# Reading a minibinder's interface, one side chain at a time

Our target is a phosphomevalonate dehydratase small subunit-like domain-containing protein from Bacillota.

Here is its sequence: MSKNKIIKGRPAWGPVVEGYAFVCPNSIVGWNGADVKTGIVTEKGNVHYGDSFAGKIIVMPCSRGSLGWSDMFRNSEYNGVGPIGYVFTTMDSKCGTAIFNTRRPCVADFPANCDPCKEIHDGDYIRLDGINGTVEILTPVEGE

And here is the starting minibinder: MSEIEVMKELLKEMEETLDNPELIYYVKVFKNDPDFTKDDLATLLDAIIEYAKEQKAIDMAKKWLKENR

Structure prediction before any mutation:
Amino acid sequence: MSKNKIIKGRPAWGPVVEGYAFVCPNSIVGWNGADVKTGIVTEKGNVHYGDSFAGKIIVMPCSRGSLGWSDMFRNSEYNGVGPIGYVFTTMDSKCGTAIFNTRRPCVADFPANCDPCKEIHDGDYIRLDGINGTVEILTPVEGE
Amino acid sequence: MSEIEVMKELLKEMEETLDNPELIYYVKVFKNDPDFTKDDLATLLDAIIEYAKEQKAIDMAKKWLKENR
């Protein structure tokens, strides 16, 4: 029997990465929602306003906004401050473009009764397996 | 046909041509999106050129990119 919580979605891009979760339940607005030189969320009102997604496994519903959403992650990746992995509740074309621009592990398209933004807590240490389509909570934040 | 309808017809033919499940997944994602840009499609087609084994799919991607980029 598994000791850790595991959620399963669709494998979207391999391989496997471990890291701290950066959970954005309202996504991040495109083109100017983050500083691409630091990975710092600049969208006022975002739960992560002022926090950097650099080196984190980002967890969000899907893309939001239109112009430059995928470029926000492409440019962050180029500058060495992008996420190391991506979890999307639902894959859309802008999220797919971001994955092809970054080539980072990704799991997406979770079942209707499994919202990764609610099942994964901000700061959990997780294993994202883009080959098998799983996210495993290795070390939950406080009392999980 | 509108520009996005033309691009979605290319994606339909790609879906029928590819054997790679990961590439087919993304082709379906784009095909079913109400809108995406030519730059988004170009990014997917670059990935098809890099990863697909089916020469027909690679040739279709290269042709579109030559004509539209």

Every structure and binding effect we discuss is a computed estimate, untested at the bench.

## The connecting loop and the second helix

Let's begin with D35N, in the loop between the binder's second and third helices, where Asp35 just grazes the target's Lys94. By the model, this mutant is more likely to bind, so it becomes the parent sequence, on which we build and against which we compare.

Asn35 brushes the target's Ser93 and Lys94. Nearby, the binder's Phe30 settles against target Gly96, while its Asp33 comes close to the similarly charged target Asp92. These mixed changes offer no clear explanation for the gain.

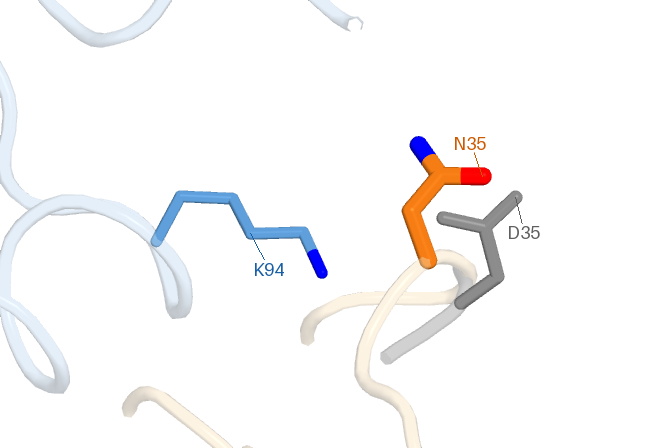
D35N beside the target's Lys94, with the old side chain in gray, the new one in orange and the target in blue. In every panel, a dashed line is a polar contact in that particular model; the text counts only contacts that most of the models share.

Now take E22I, on the second helix, where Glu22 rests against the target's Trp13. The model rates this mutant more likely to bind, and the mutation joins the parent sequence.

Ile22 lies against both Ala12 and Trp13 on a target strand, and the binder's Phe30 trades target Gly96 for Phe100. An uncharged side chain that engages more of this strand plausibly suits it better than a carboxylate, which prefers to stay in water.

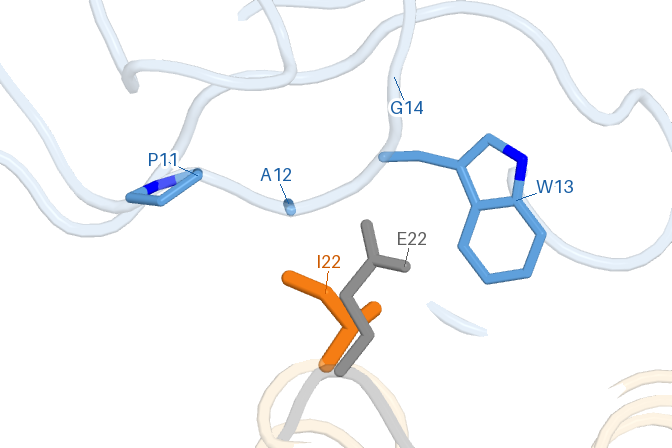
E22I with the target's Pro11, Ala12, Trp13 and Gly14.

One turn along the helix, we have Y26F. Tyr26 nestles among the target's Ala12, Trp13, Met91, Gly96 and Phe100, and hydrogen-bonds to the Ala12 backbone. What happens without its hydroxyl? The predicted likelihood of binding hardly moves, and we keep tyrosine.

Phe26 loses the hydrogen bond but retains all those neighbors, and the binder's Phe30 regains target Gly96. The ring seems to do most of the work.

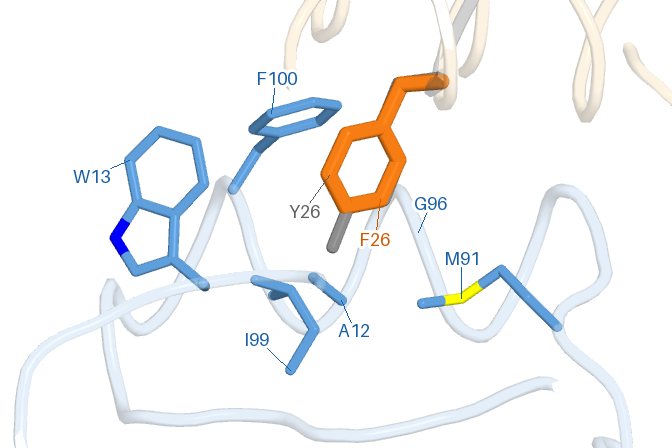
Y26F among the target's Ala12, Trp13, Met91, Gly96, Ile99 and Phe100.

## The third helix and the loop beyond it

T43D puts a negative charge on the binder's third helix, where Thr43 leans on Thr97 and Phe100 of a target helix. This mutant comes out of the model about as likely to bind as the parent sequence, so threonine stays.

Asp43 keeps both contacts and adds a salt bridge to the target's Arg74 and a hydrogen bond to its Asn101. Why no gain? Perhaps the new bonds only repay the cost of pulling water away from the charge.

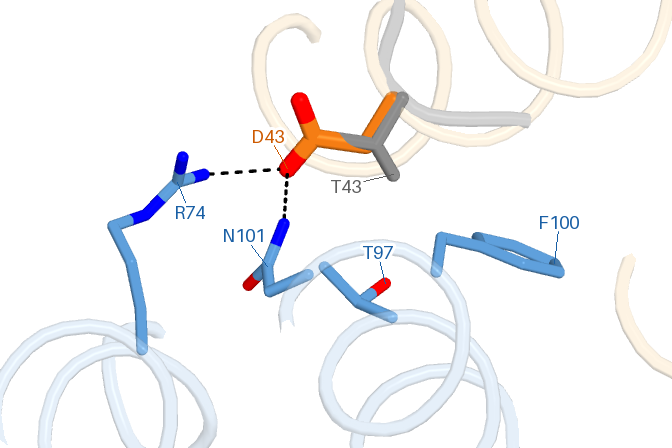
T43D with the target's Arg74, Thr97, Phe100 and Asn101.

A turn further on comes A47V. Alanine offers just a methyl group, which touches the target's Phe100. With valine, binding becomes more likely in the model, and we carry the mutation forward alongside D35N and E22I.

Val47 reaches the target's Trp13 as well as Phe100. I read this as a larger nonpolar side chain filling spare room beside the aromatic rings.

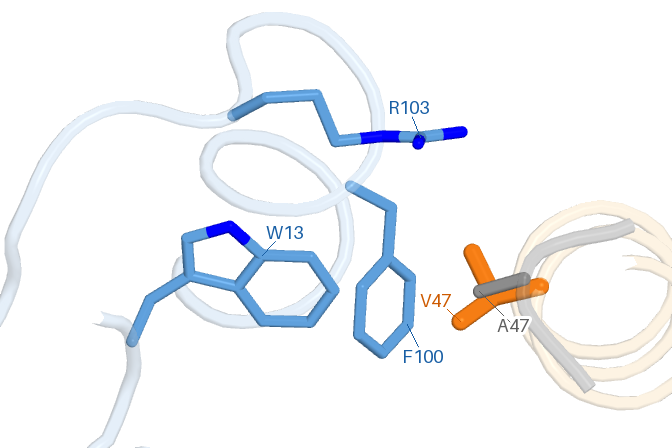
A47V near the target's Trp13, Phe100 and Arg103.

E54D shortens an acidic side chain in the loop after this helix, where Glu54 has no lasting contact with the target. The model finds the mutant no more or less likely to bind, and the parent sequence stands. Asp54 makes no lasting contact either, which is presumably why the length matters so little.

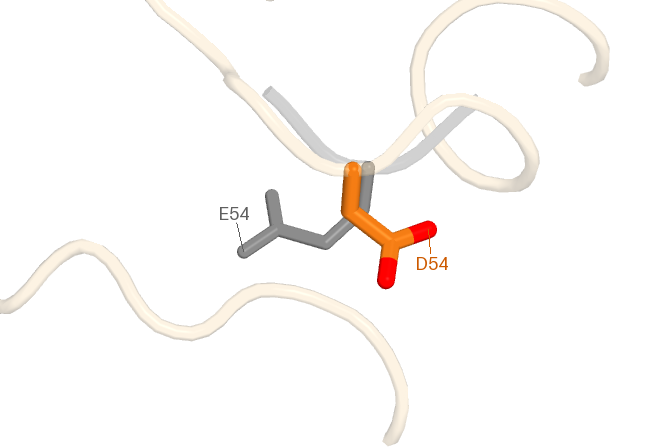
E54D on the binder, with no target residue near enough to draw.

## The tyrosines of the second helix

Back on the second helix, consider Y25F. Tyr25 lies across the target's Arg10, Ala12, Met91 and Asp109, with a hydrogen bond to Asp109. The modeled chance of binding is essentially unchanged, and Tyr25 remains.

Phe25 covers the same residues without that bond, while the binder's Asn35 picks up a hydrogen bond to the backbone of target Gly65. Here too, the hydroxyl appears dispensable.

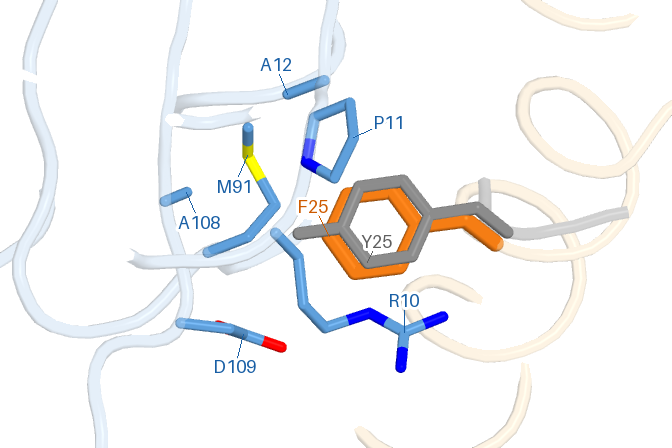
Y25F with the target's Arg10, Pro11, Ala12, Met91, Ala108 and Asp109.

We meet Y26F again, now with Val47 in the parent sequence. Tyr26 still bonds to the target's Ala12 backbone and touches Ala12, Trp13, Met91, Gly96 and Phe100. Once more the model calls the mutant about equally likely to bind, and we leave it aside.

Phenylalanine gives up only the hydrogen bond. Seeing this in both backgrounds supports the idea that the ring is what counts.

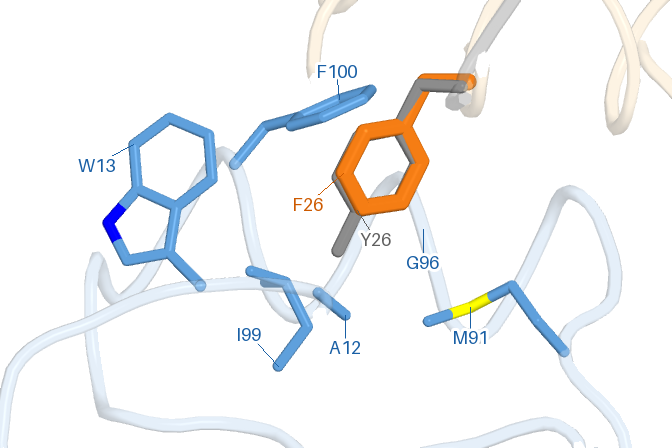
Y26F surrounded by the target's Ala12, Trp13, Met91, Gly96, Ile99 and Phe100.

Y26V replaces that same tyrosine, which spans the target from Ala12 and Trp13 to Met91, Gly96 and Phe100, with a short, branched side chain. This mutant is less likely to bind, by the model, so the parent sequence keeps Tyr26.

Val26 reaches only Phe100. The binder's Leu23 now touches that target ring too, while its Phe30 loses contact with it. Since phenylalanine is tolerated and valine costs something, the site probably needs a ring's reach and breadth as well as a nonpolar surface.

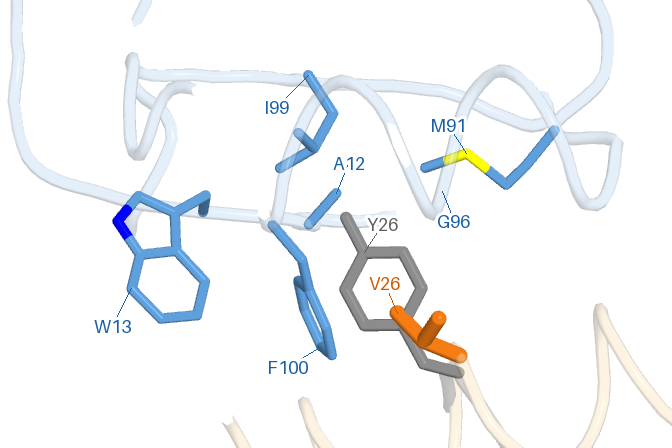
Y26V with the target's Ala12, Trp13, Met91, Gly96, Ile99 and Phe100.

## From the third helix to the target's Lys94

Next is V47D, which swaps in an acid of similar size where Val47 meets the target's Trp13 and Phe100. The model makes binding far less likely, and we hold on to valine.

Asp47 still touches Phe100 and even forms a salt bridge with the target's Arg103, against which the binder's Tyr51 now rests. But its contact with Trp13 is gone. Tucking a charge into this aromatic patch probably costs much more than the salt bridge returns. Notice the contrast with binder position 43, which also touches Phe100 and accepts aspartate.

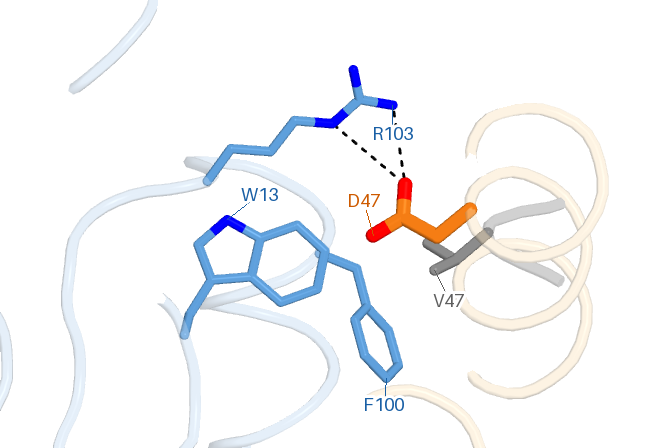
V47D beside the target's Trp13, Phe100 and Arg103.

D40E lengthens an acid near the start of the third helix. Asp40 lies against the target's Lys94, forms a salt bridge with it and hydrogen-bonds to Thr97. Predicted binding is about as likely as before, so Asp40 stays.

Glu40 preserves the salt bridge and touches Thr97 without the hydrogen bond. Either acid can apparently supply the charge pairing.

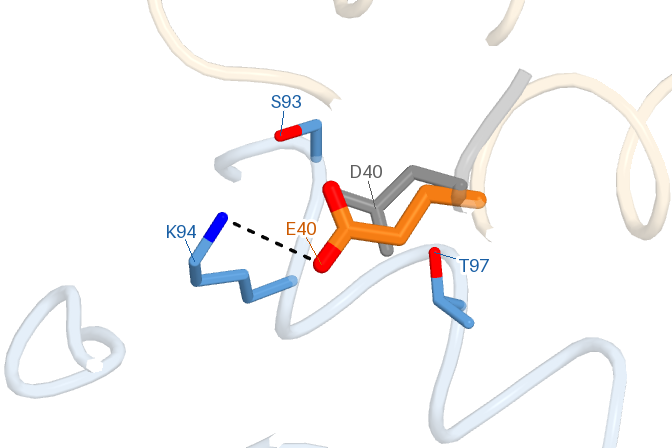
D40E with the target's Ser93, Lys94 and Thr97.

N35D restores the starting residue in the connecting loop, where Asn35 lightly touches the target's Ser93 and Lys94. The model sees no real change in the likelihood of binding, and asparagine remains in the parent sequence.

This time Asp35 makes backbone hydrogen bonds with Ser93 and Lys94, plus a salt bridge to Lys94. Asparagine's earlier advantage therefore doesn't reappear alongside E22I/A47V. The loop may sit differently now, so I would draw no general preference between these residues.

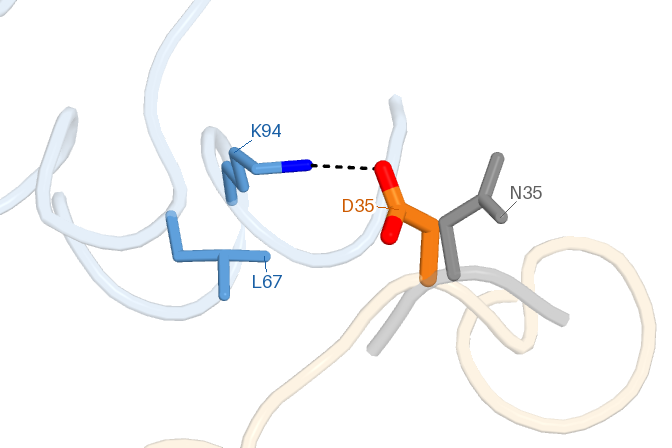
N35D near the target's Leu67 and Lys94.

## Around the target's Met91, Asp92 and Ser93

V29F puts an aromatic ring on the second helix, where Val29 sits against Met91 and Asp92 in a target loop. By the model, this mutant is much less likely to bind, and we don't keep it.

The binder can no longer be placed reliably on the target, so there are no new contacts to read. My guess is that the ring is too bulky for the space valine occupies.

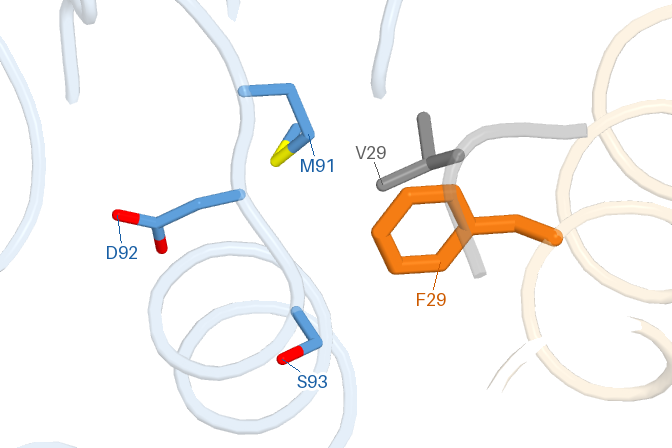
V29F with the target's Met91, Asp92 and Ser93.

Next door, F30R exchanges a ring for a long, positively charged side chain. Phe30 contacts the target's Ser93 and Phe100. The predicted chance of binding falls sharply, and phenylalanine stays.

Again the model offers no trustworthy arrangement of the complex. We can only infer that losing the ring, bringing a charge into a largely nonpolar contact, or both, disrupts the fit.

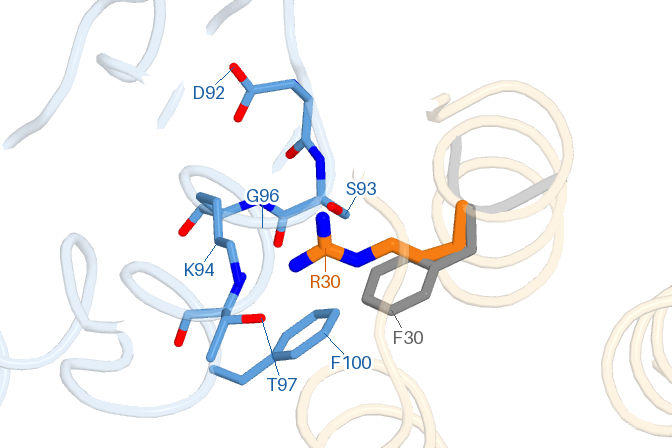
F30R laid onto the pose of the parent sequence, with the target's Asp92, Ser93, Lys94, Gly96, Thr97 and Phe100.

F36E also trades a phenylalanine for a charge, this time in the connecting loop, where Phe36 skims the target's Ser93. Mutant and parent sequence are about equally likely to bind in the model, so nothing is carried forward.

Glu36 makes only glancing contact with the target's Ser93 and Lys94, and the binder's Phe30 picks up target Gly96. The ring at position 36 seems to contribute little to the interface.

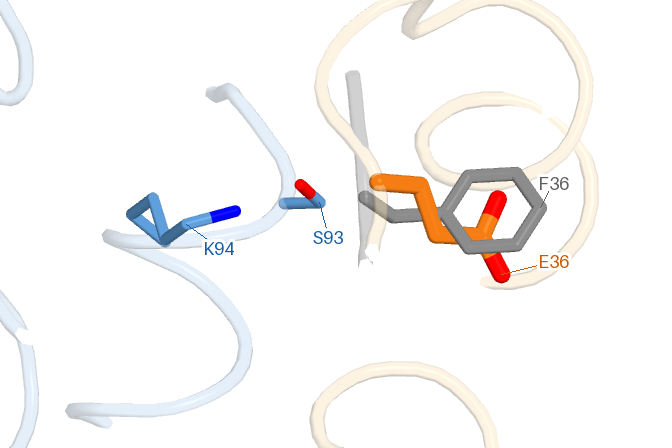
F36E beside the target's Ser93 and Lys94.

With F36P, that same phenylalanine at the fringe of target Ser93 gives way to proline, which restricts the backbone. The modeled likelihood of binding holds roughly steady, and Phe36 remains.

Pro36 has no persistent contact with the target. The binder's Asp33 loses its hydrogen bond to the Ser93 backbone, but also escapes the nearby negative charge of target Asp92. Those effects may offset each other.

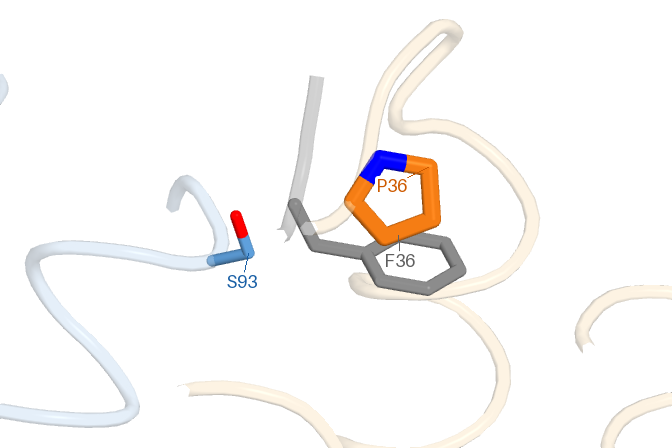
F36P with the target's Ser93.

## Along the target's Arg10 to Trp13 strand

I22Q places a neutral, polar side chain on the second helix, where Ile22 now lies along the target's Pro11, Ala12 and Trp13. The model judges the mutant about as likely to bind, and we keep isoleucine.

Gln22 replaces that packing with hydrogen bonds to the target's Arg10 and the backbone of Pro11 and Ala12. There seem to be both polar and nonpolar ways to engage this strand. Isoleucine and glutamine also both lack the original glutamate's charge, which may matter.

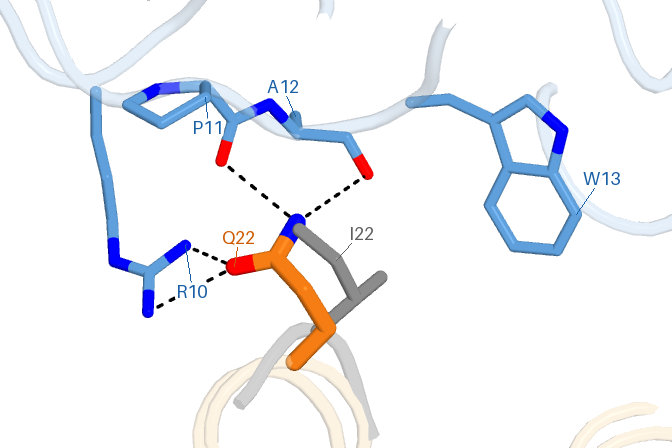
I22Q with the target's Arg10, Pro11, Ala12 and Trp13.

## The interface as a whole

The best design in this series is E22I/D35N/A47V. By the model, it is far more likely to bind than the start, and its interface is predicted with confidence.

Here is its sequence: MSEIEVMKELLKEMEETLDNPILIYYVKVFKNDPNFTKDDLATLLDVIIEYAKEQKAIDMAKKWLKENR

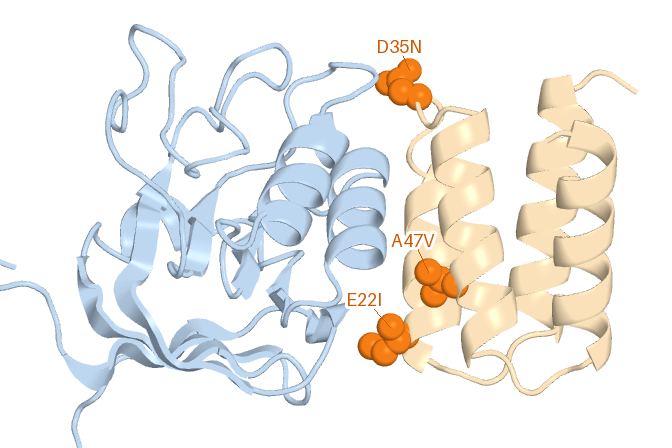
The final complex, with the target in pale blue, the binder in pale orange and the E22I/D35N/A47V side chains as orange spheres.

So what does this target want? The predictions favor a closely fitted nonpolar surface over its Ala12, Trp13, Met91 and Phe100. On the binder, that means an aromatic ring at 26, a compact side chain such as valine at 29, phenylalanine at 30 and valine at 47. Tyrosine and phenylalanine serve about equally at 25 and 26, as do the uncharged isoleucine and glutamine at 22.

Around that center, either acid at binder position 40 pairs with target Lys94. The model also has the binder's Asp33 bonding to target Ser93, its Leu44 against Phe100, and its Glu50 and Tyr51 engaging Arg103, though no mutant tests them. Binder positions 36, 43 and 54 tolerate the substitutions tried, and the preference at 35 seems to depend on context.

What the predictions disfavor is shrinking the ring at 26 to valine, crowding 29 with a ring, or putting a charge such as arginine at 30 or aspartate at 47. They favor fitting the nonpolar center first, since an added salt bridge alone is no assurance of better predicted binding.